The target was the head-tail joining protein from Paracoccaceae, possibly a single domain of it.

Target sequence: MTAFAAALDALFADAHLARDVVYTAEGGAPSLVRAILRRPDDVTGFGEAHISSQTTRLDLRLAEVANPRPGDRIEIDGDAFLIQGEPVRDRGRLVWTVELCPA

Starting nanobody binder, numbered sequentially along the chain: QVQLVESGGGLVQAGGSLRLSCAASGYGFSDYKVGWFRQAPGKEREGVAAMNARGTLALYADSVKGRFTISRDKGKNTVYLQMDSLKPEDTATYYCAANLYGFNLENADHWGQGTQVTVSS

The two are predicted to dock like this:
């Protein structure tokens, strides 16, 4: 295990940065995975926050979700979402970033 | 190395209850997702229940929903399966399972030795 892989594991284990979600590929079984939720900046009153129309985004480790696809289902705190658009893999990391829309 | 040891299996009449325990050891087990699988003679192993590391989220096979409850005691590194309203078709060897990464009811990386549950009519 590389030092980068160990740091990534610690990041997704962090109780403040990551959360538990249920991921279900179309036609697949639901899986318990860790994810980092990236909401549009929840700012009020200042700067670029007023213009943010960004969808909710979620970071997933390839070790937990190897090939997320549009239409796959994510449940967060009982709320259902679908992956929208093509997932993006960050350069130099083993992480997918996906955009979510309400199911 | 994660090690899992099941106990609590036995013979019980249909409609009865049984509680399985899984004693876990190994570095970092509190970060592992956990679950239970079962295998009846001549059948494929199937997932029964799964729970996240924090103990706040659970998945169940449709065949056991409402009858079985998975839980864990993080202070004691122990996983439980409460089985109520048991039926003869629940007869199987039950395995405790764990995985550091994603966990579903289809497979796992770490397994216990199994404990036999027999439900008589």
């Amino acid at each position: 295990m590389t030092a980068f892989a160990a740091a990534l594991d610690a990041l997704f284990a962090d109780a403040h940065l990551a959360r538990d979600v249920v991921y279900t590929a179309e036609g697949g079984a639901p899986s318990l995975v860790r994810a980092i939720l990236r909401r549009p900046d929840d700012v009020t009153g200042f700067g670029e926050a007023h213009i943010s129309s960004q969808t909710t985004r979620l970071d997933l480790r390839l070790a937990e979700v190897a090939n997320p696809r549009p239409g796959d289902r994510i449940e967060i705190d009982g709320d259902a979402f679908l992956i929208q658009g093509e997932p993006v893999r960050d350069r130099g990391r083993l992480v997918w970033t996906v955009e979510l829309c309400p199911a | 190395q994660v090690q899992l040891v099941e106990s609590g299996g036995g013979l019980v009449q249909a409609g009865g209850s049984l509680r399985l325990s899984c004693a876990a050891s190994g570095y970092g087990f509190s970060d592992y997702k956990v679950g239970w699988f079962r295998q009846a003679p001549g059948k494929e192993r199937e997932g029964v229940a799964a729970m996240n590391a924090r103990g706040t989220l659970a998945l169940y096979a449709d065949s056991v929903k409402g009858r079985f409850t998975i839980s864990r005691d993080k202070g004691k590194n122990t996983v439980y399966l409460q089985m109520d309203s048991l039926k003869p078709e629940d007869t199987a060897t039950y395995y405790c399972a764990a995985n550091l990464y994603g966990f579903n009811l289809e497979n796992a990386d770490h397994w216990g030795q199994g404990t036999q549950v027999t439900v008589s009519s």

Nothing was tested at the bench: all structures and effects on binding were computed predictions.

In the L100→K candidate, predicted recognition of the target was improved over the starting design. The binder's L100, in CDR3, had made no steady contact, whereas lysine formed a salt bridge with D9 on a target helix. Its long, positive side chain apparently put an idle position to use. This candidate became the template, the design on which further substitutions were made.

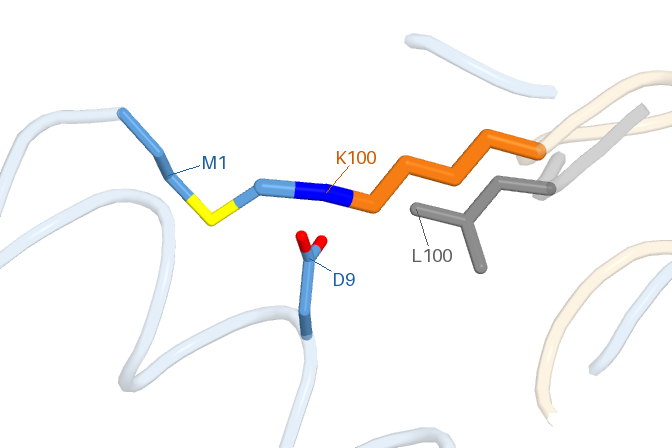
L100→K near target M1 and D9, with the old side chain gray, the new one orange and target residues blue. The close-ups each come from a single predicted structure, whose polar contacts are dashed; the text follows the consensus of the predictions, so the two can differ.

K100→I/N104→Y left the binder's modelled hold far looser than the template's. Isoleucine could not form the salt bridge with target D9, and bulky tyrosine replaced a small CDR3 amide that had hydrogen-bonded to target S31. No reliable binding arrangement emerged, and the two effects could not be separated.

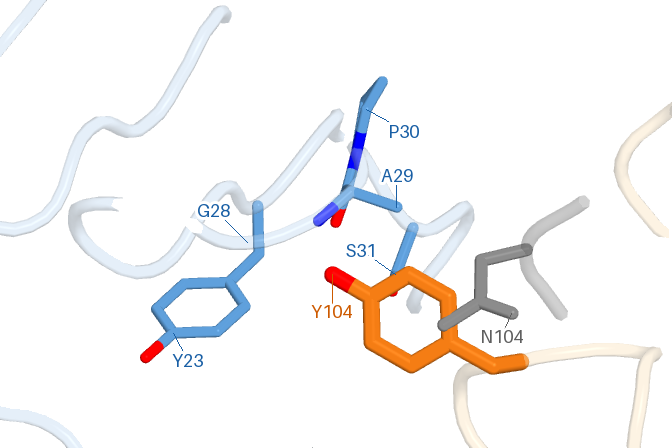
N104→Y, overlaid on the template's pose, near target A29, P30 and S31.

With L57→M in place, the binder was predicted to roughly match the template. In CDR2, leucine had rested against target strand residues D20, V22 and L32. Methionine, also hydrophobic but more flexible, touched V21 instead of V22 and kept the other two, apparently an even trade. The template retained leucine.

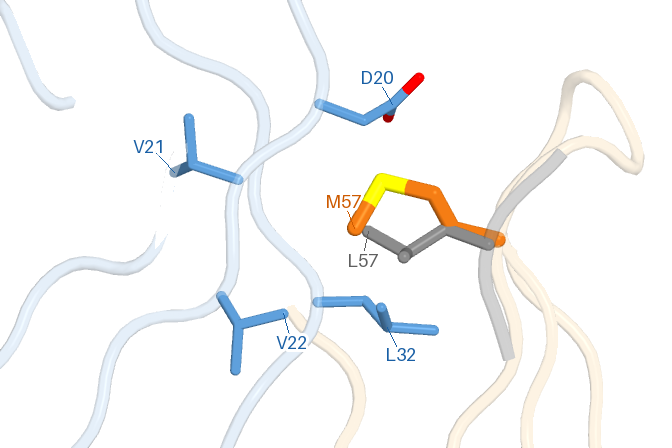
L57→M beside target D20, V21, V22 and L32.

In the L59→I candidate, computed recognition was poorer than in the template. Isoleucine met the same target residues from this CDR2 position as leucine had: V22, P30, S31 and L32. However, the binder's N104 lost its hydrogen bond to target S31. Branching closer to the backbone may have shifted how the surfaces fitted.

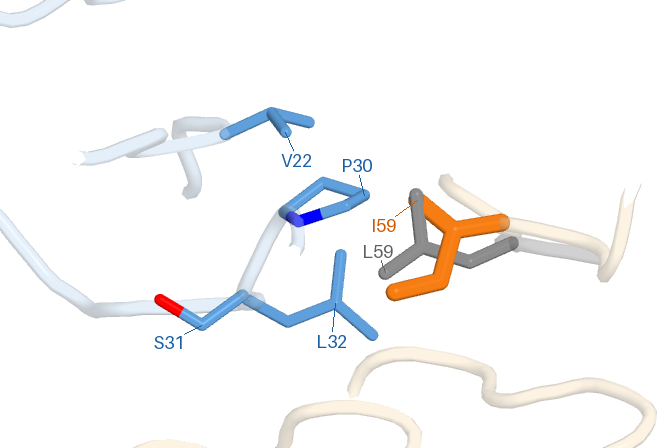
L59→I against target V22, P30, S31 and L32.

N52→S/Y101→V greatly loosened the predicted hold relative to the template. The binder's N52, in CDR2, had hydrogen-bonded to target D20. Its Y101, in CDR3, had hydrogen-bonded to target D9 and lain against R61, A63 and E64. Both replacements were shorter and perhaps could not reach those partners; the model found no dependable placement.

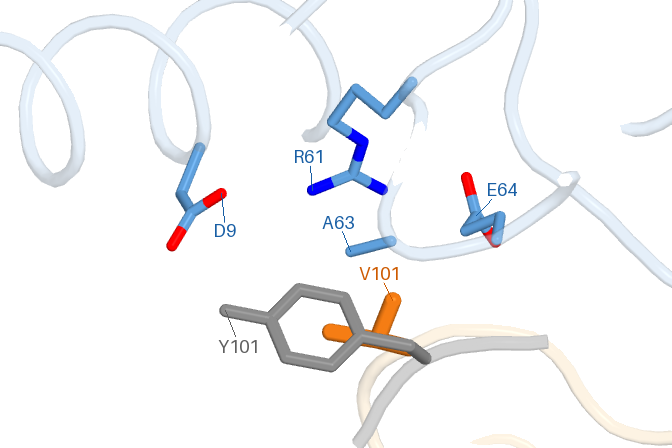
Y101→V with target D9, R61, A63 and E64.

Carrying L59→D, the binder was expected to fall far short of the template. Leucine had covered a largely nonpolar patch around target V22, P30 and L32, and with aspartate no convincing complex formed. Burying a charge there would probably cost its bound water with little in return.

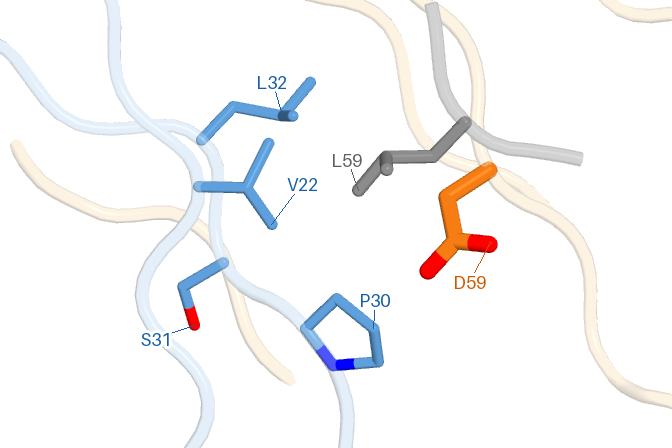
L59→D beside target V22, P30, S31 and L32.

For L57→R/K100→Y, predicted recognition was much poorer than for the template. Arginine put a charge where leucine had met target V22 and L32, while tyrosine removed the charge paired with target D9. The binder's position became uncertain, and either change could have contributed.

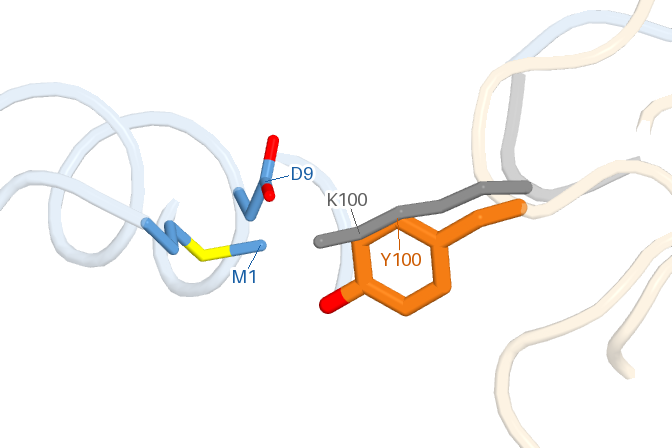
K100→Y, overlaid on the template's pose, near target M1 and D9.

G102→P left the modelled hold far looser than the template's. The backbone of this CDR3 glycine had hydrogen-bonded to target E64, which proline merely touched. The binder also lost the K100 salt bridge to target D9 and the Y101 contact with target R61. Proline lacks a backbone NH and restricts loop shape, which could explain why the damage spread.

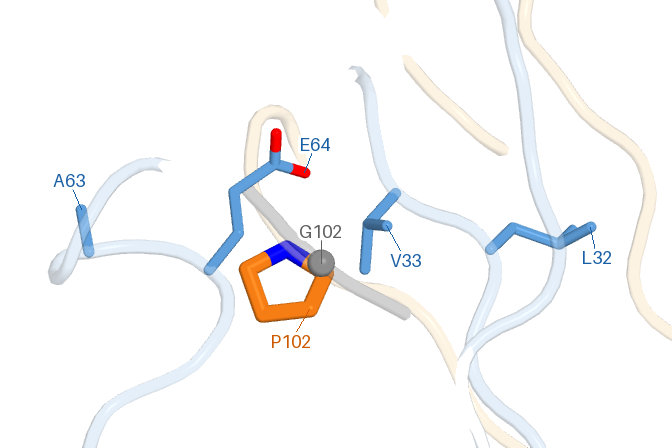
G102→P near target L32, V33, A63 and E64.

With Y101→W, the binder was predicted to underperform the template. Tryptophan still lay against target R61, A63 and E64 but lost contact with D9, hydrogen bond included. The binder's K100 also lost its salt bridge to that aspartate, suggesting that the larger ring disturbed its neighbour.

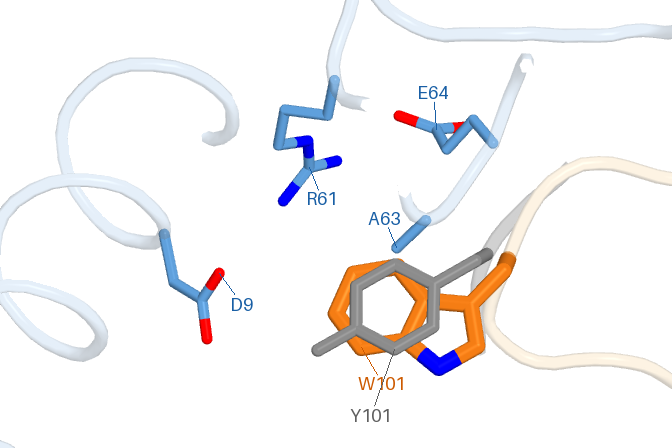
Y101→W among target D9, R61, A63 and E64.

In the Y101→F candidate, computed recognition was poorer than in the template. Phenylalanine is tyrosine without the hydroxyl, which made this a clean comparison. The ring kept its contacts with target R61, A63 and E64 but no longer reached D9, so the hydroxyl's hydrogen bond probably mattered in its own right.

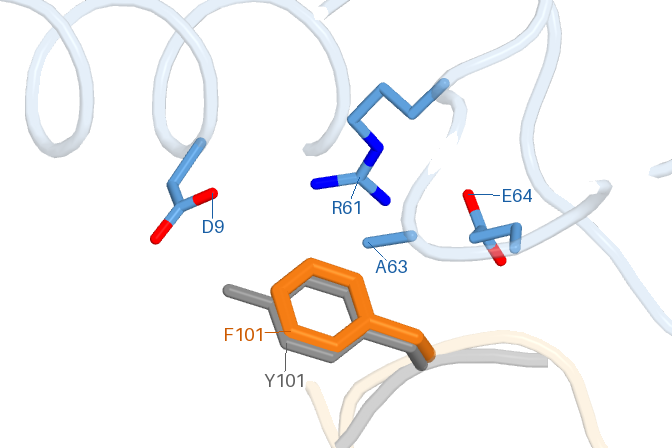
Y101→F among target D9, R61, A63 and E64.

Y101→F/F103→Y made the predicted hold far looser than the template's, and no trustworthy pose was found. The binder's F103, in CDR3, had formed a backbone-to-backbone hydrogen bond with target L32. Since Y101→F alone had cost less, the added hydroxyl at 103 probably deepened the loss, perhaps by crowding that pairing.

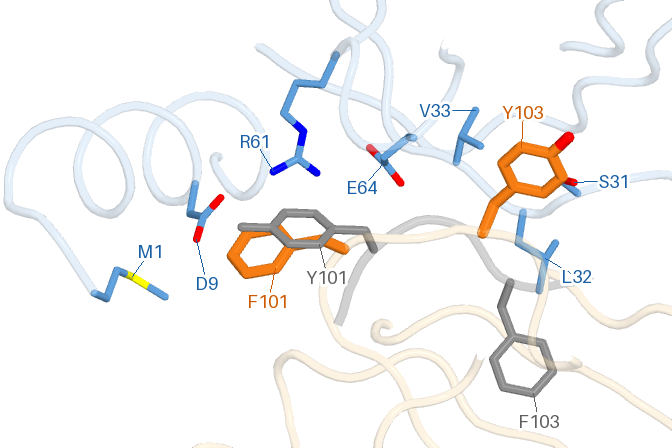
Y101→F/F103→Y, overlaid on the template's pose, near target D9, L32, R61 and E64.

With K100→I alone, the binder was expected to underperform the template. The salt bridge to target D9 vanished and isoleucine found no lasting partner, much like the original leucine. The decline was smaller than for K100→I/N104→Y, implying that tyrosine at 104 had done additional harm.

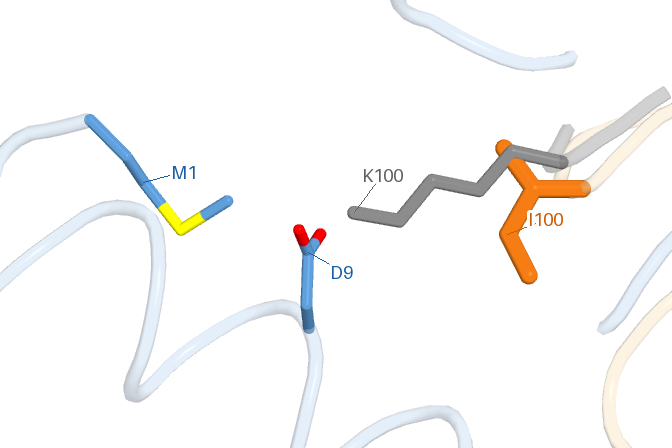
K100→I near target M1 and D9.

In the L59→W candidate, modelled recognition was far poorer than in the template. Leucine's contacts with target V22, P30, S31 and L32 gave way to an unsettled complex. Tryptophan is hydrophobic too, but was probably too large. Taken with isoleucine and aspartate, it suggested that this patch selected for shape as well as nonpolar character.

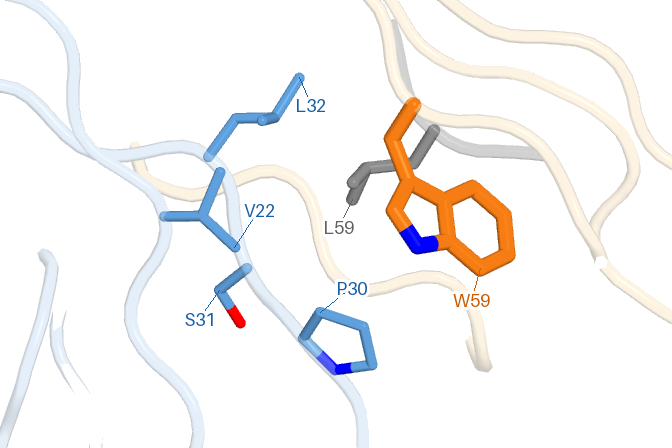
L59→W against target V22, P30, S31 and L32.

L57→Q left the predicted hold about as it was in the template. Glutamine touched only target D20, and the binder's L59 lost contact with target V22 and S31. Meanwhile the binder's R54, in CDR2, gained a salt bridge with D20, which may have offset those losses. The substitution was not carried forward.

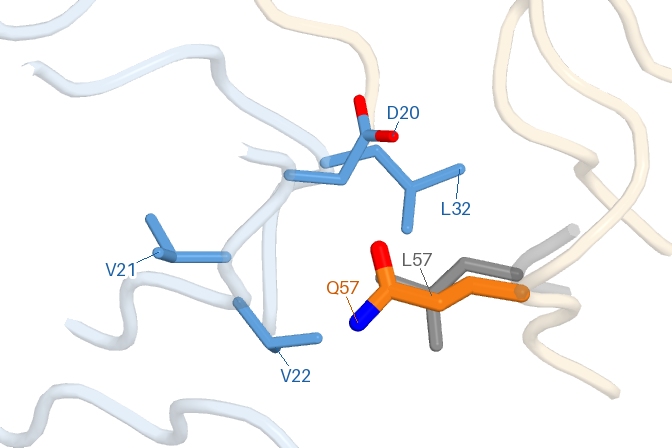
L57→Q beside target D20, V21, V22 and L32.

With N104→D/E106→G, the binder was computed to lag far behind the template. Aspartate still touched target S31 but lost the hydrogen bond, perhaps because it cannot donate one as asparagine can. Glycine gave up the CDR3 glutamate's contact with target A29. The binder's R54 again paired with target D20, without rescuing the combination.

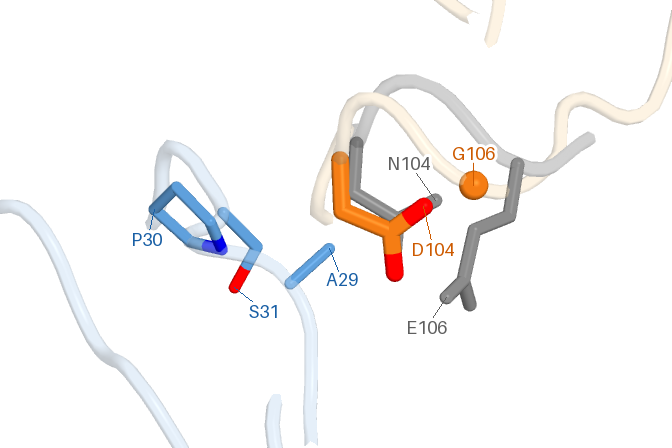
N104→D/E106→G near target A29, P30 and S31.

For N52→F/R54→L, predicted recognition was much poorer than for the template, with no credible docking. Leucine removed a positive charge that had sat near target R34, but it could not pair with target D20, and phenylalanine could not keep asparagine's hydrogen bond to that residue. Two hydrophobic side chains were probably poor company for this charged surface.

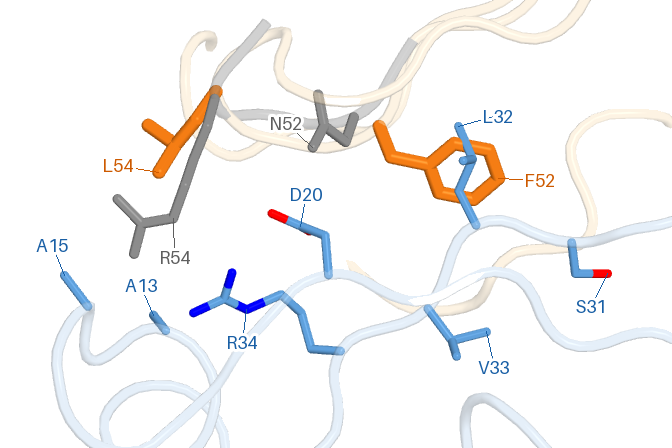
N52→F/R54→L, overlaid on the template's pose, near target D20, L32 and R34.

N52→E/F103→M left the modelled hold far looser than the template's, and the binder had no well-defined position. Glutamate replaced a hydrogen-bond partner of target D20 with a like charge, a plausible source of repulsion. Methionine could in principle keep the backbone bond to target L32, but its effect was not isolated.

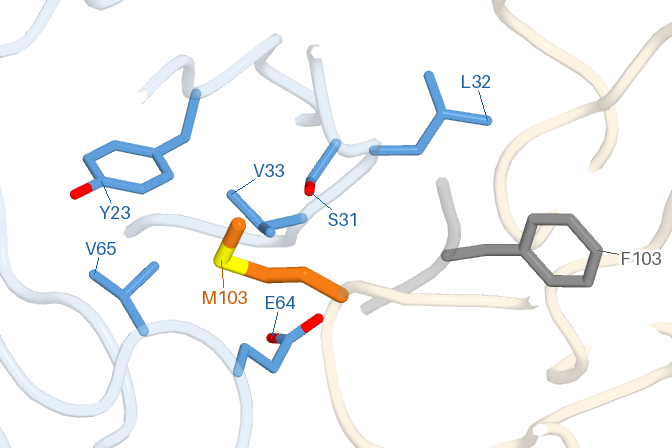
F103→M, overlaid on the template's pose, near target S31, L32 and V33.

With R54→D/Y101→E, the binder was predicted to fall far below the template. Aspartate exchanged one like-charge neighbour, target R34, for another, target D20. Glutamate gained a salt bridge with target R61 but sat near target E64 and lost tyrosine's hydrogen bond to target D9. The binder's K100 lost its salt bridge too. One new ion pair apparently could not repay all this.

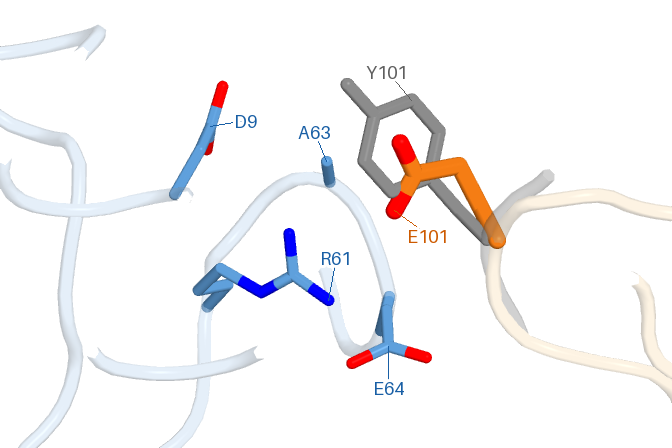
Y101→E among target D9, R61, A63 and E64.

In the M51→L/F103→M candidate, predicted recognition was improved over the template, and both substitutions were kept. In CDR2, leucine only grazed target L32, as methionine had, while M103 preserved the backbone hydrogen bond to L32. These contacts did not explain the gain, and neither change could be credited alone. The result did suggest that glutamate at 52 had been the main problem in N52→E/F103→M.

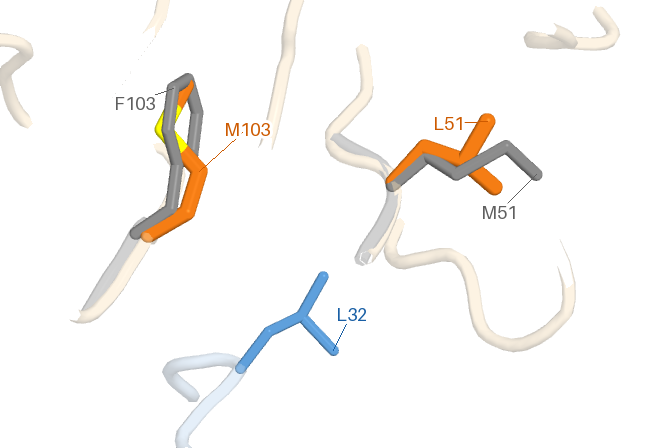
M51→L/F103→M beside target L32.

That candidate was the best overall, carrying M51→L/L100→K/F103→M. It was predicted to bind far better than the starting design, although confidence in its interface was only moderate.

Final sequence: QVQLVESGGGLVQAGGSLRLSCAASGYGFSDYKVGWFRQAPGKEREGVAALNARGTLALYADSVKGRFTISRDKGKNTVYLQMDSLKPEDTATYYCAANKYGMNLENADHWGQGTQVTVSS

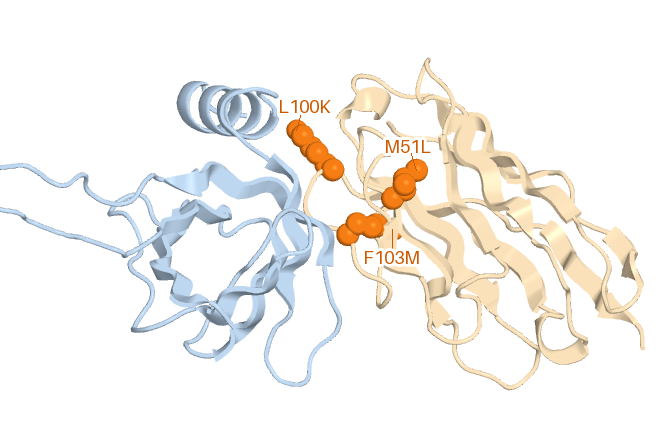
The whole final complex, with the target pale blue, the binder pale orange and side chains that differ from the start as orange spheres.

The predictions favored a binder that complemented the target's acidic residues. Target D9 was best served by two neighbours, a positive lysine at binder position 100 and a tyrosine at 101, whose ring also lay against target R61, A63 and E64. Target E64 took a salt bridge from the binder's K33, in CDR1, and a backbone hydrogen bond from G102. Target D20 was met by a neutral hydrogen-bond partner, N52, and in the final model by a salt bridge from R54, despite nearby target R34.

Along the target's strands, the models favored leucine at binder position 59 against V22, P30, S31 and L32, a backbone pairing from 103 to L32, and asparagine at 104 for S31, with E106 resting on A29. Methionine at 103 did well together with leucine at 51, and position 57 tolerated leucine, methionine or glutamine. The predictions argued against charge, bulk or altered branching at 59, proline at 102, and any loss of the bonds to D9. Less certainly, because they were tried only in pairs, they also disfavored acidic or hydrophobic residues facing D20 and tyrosine at 103 or 104.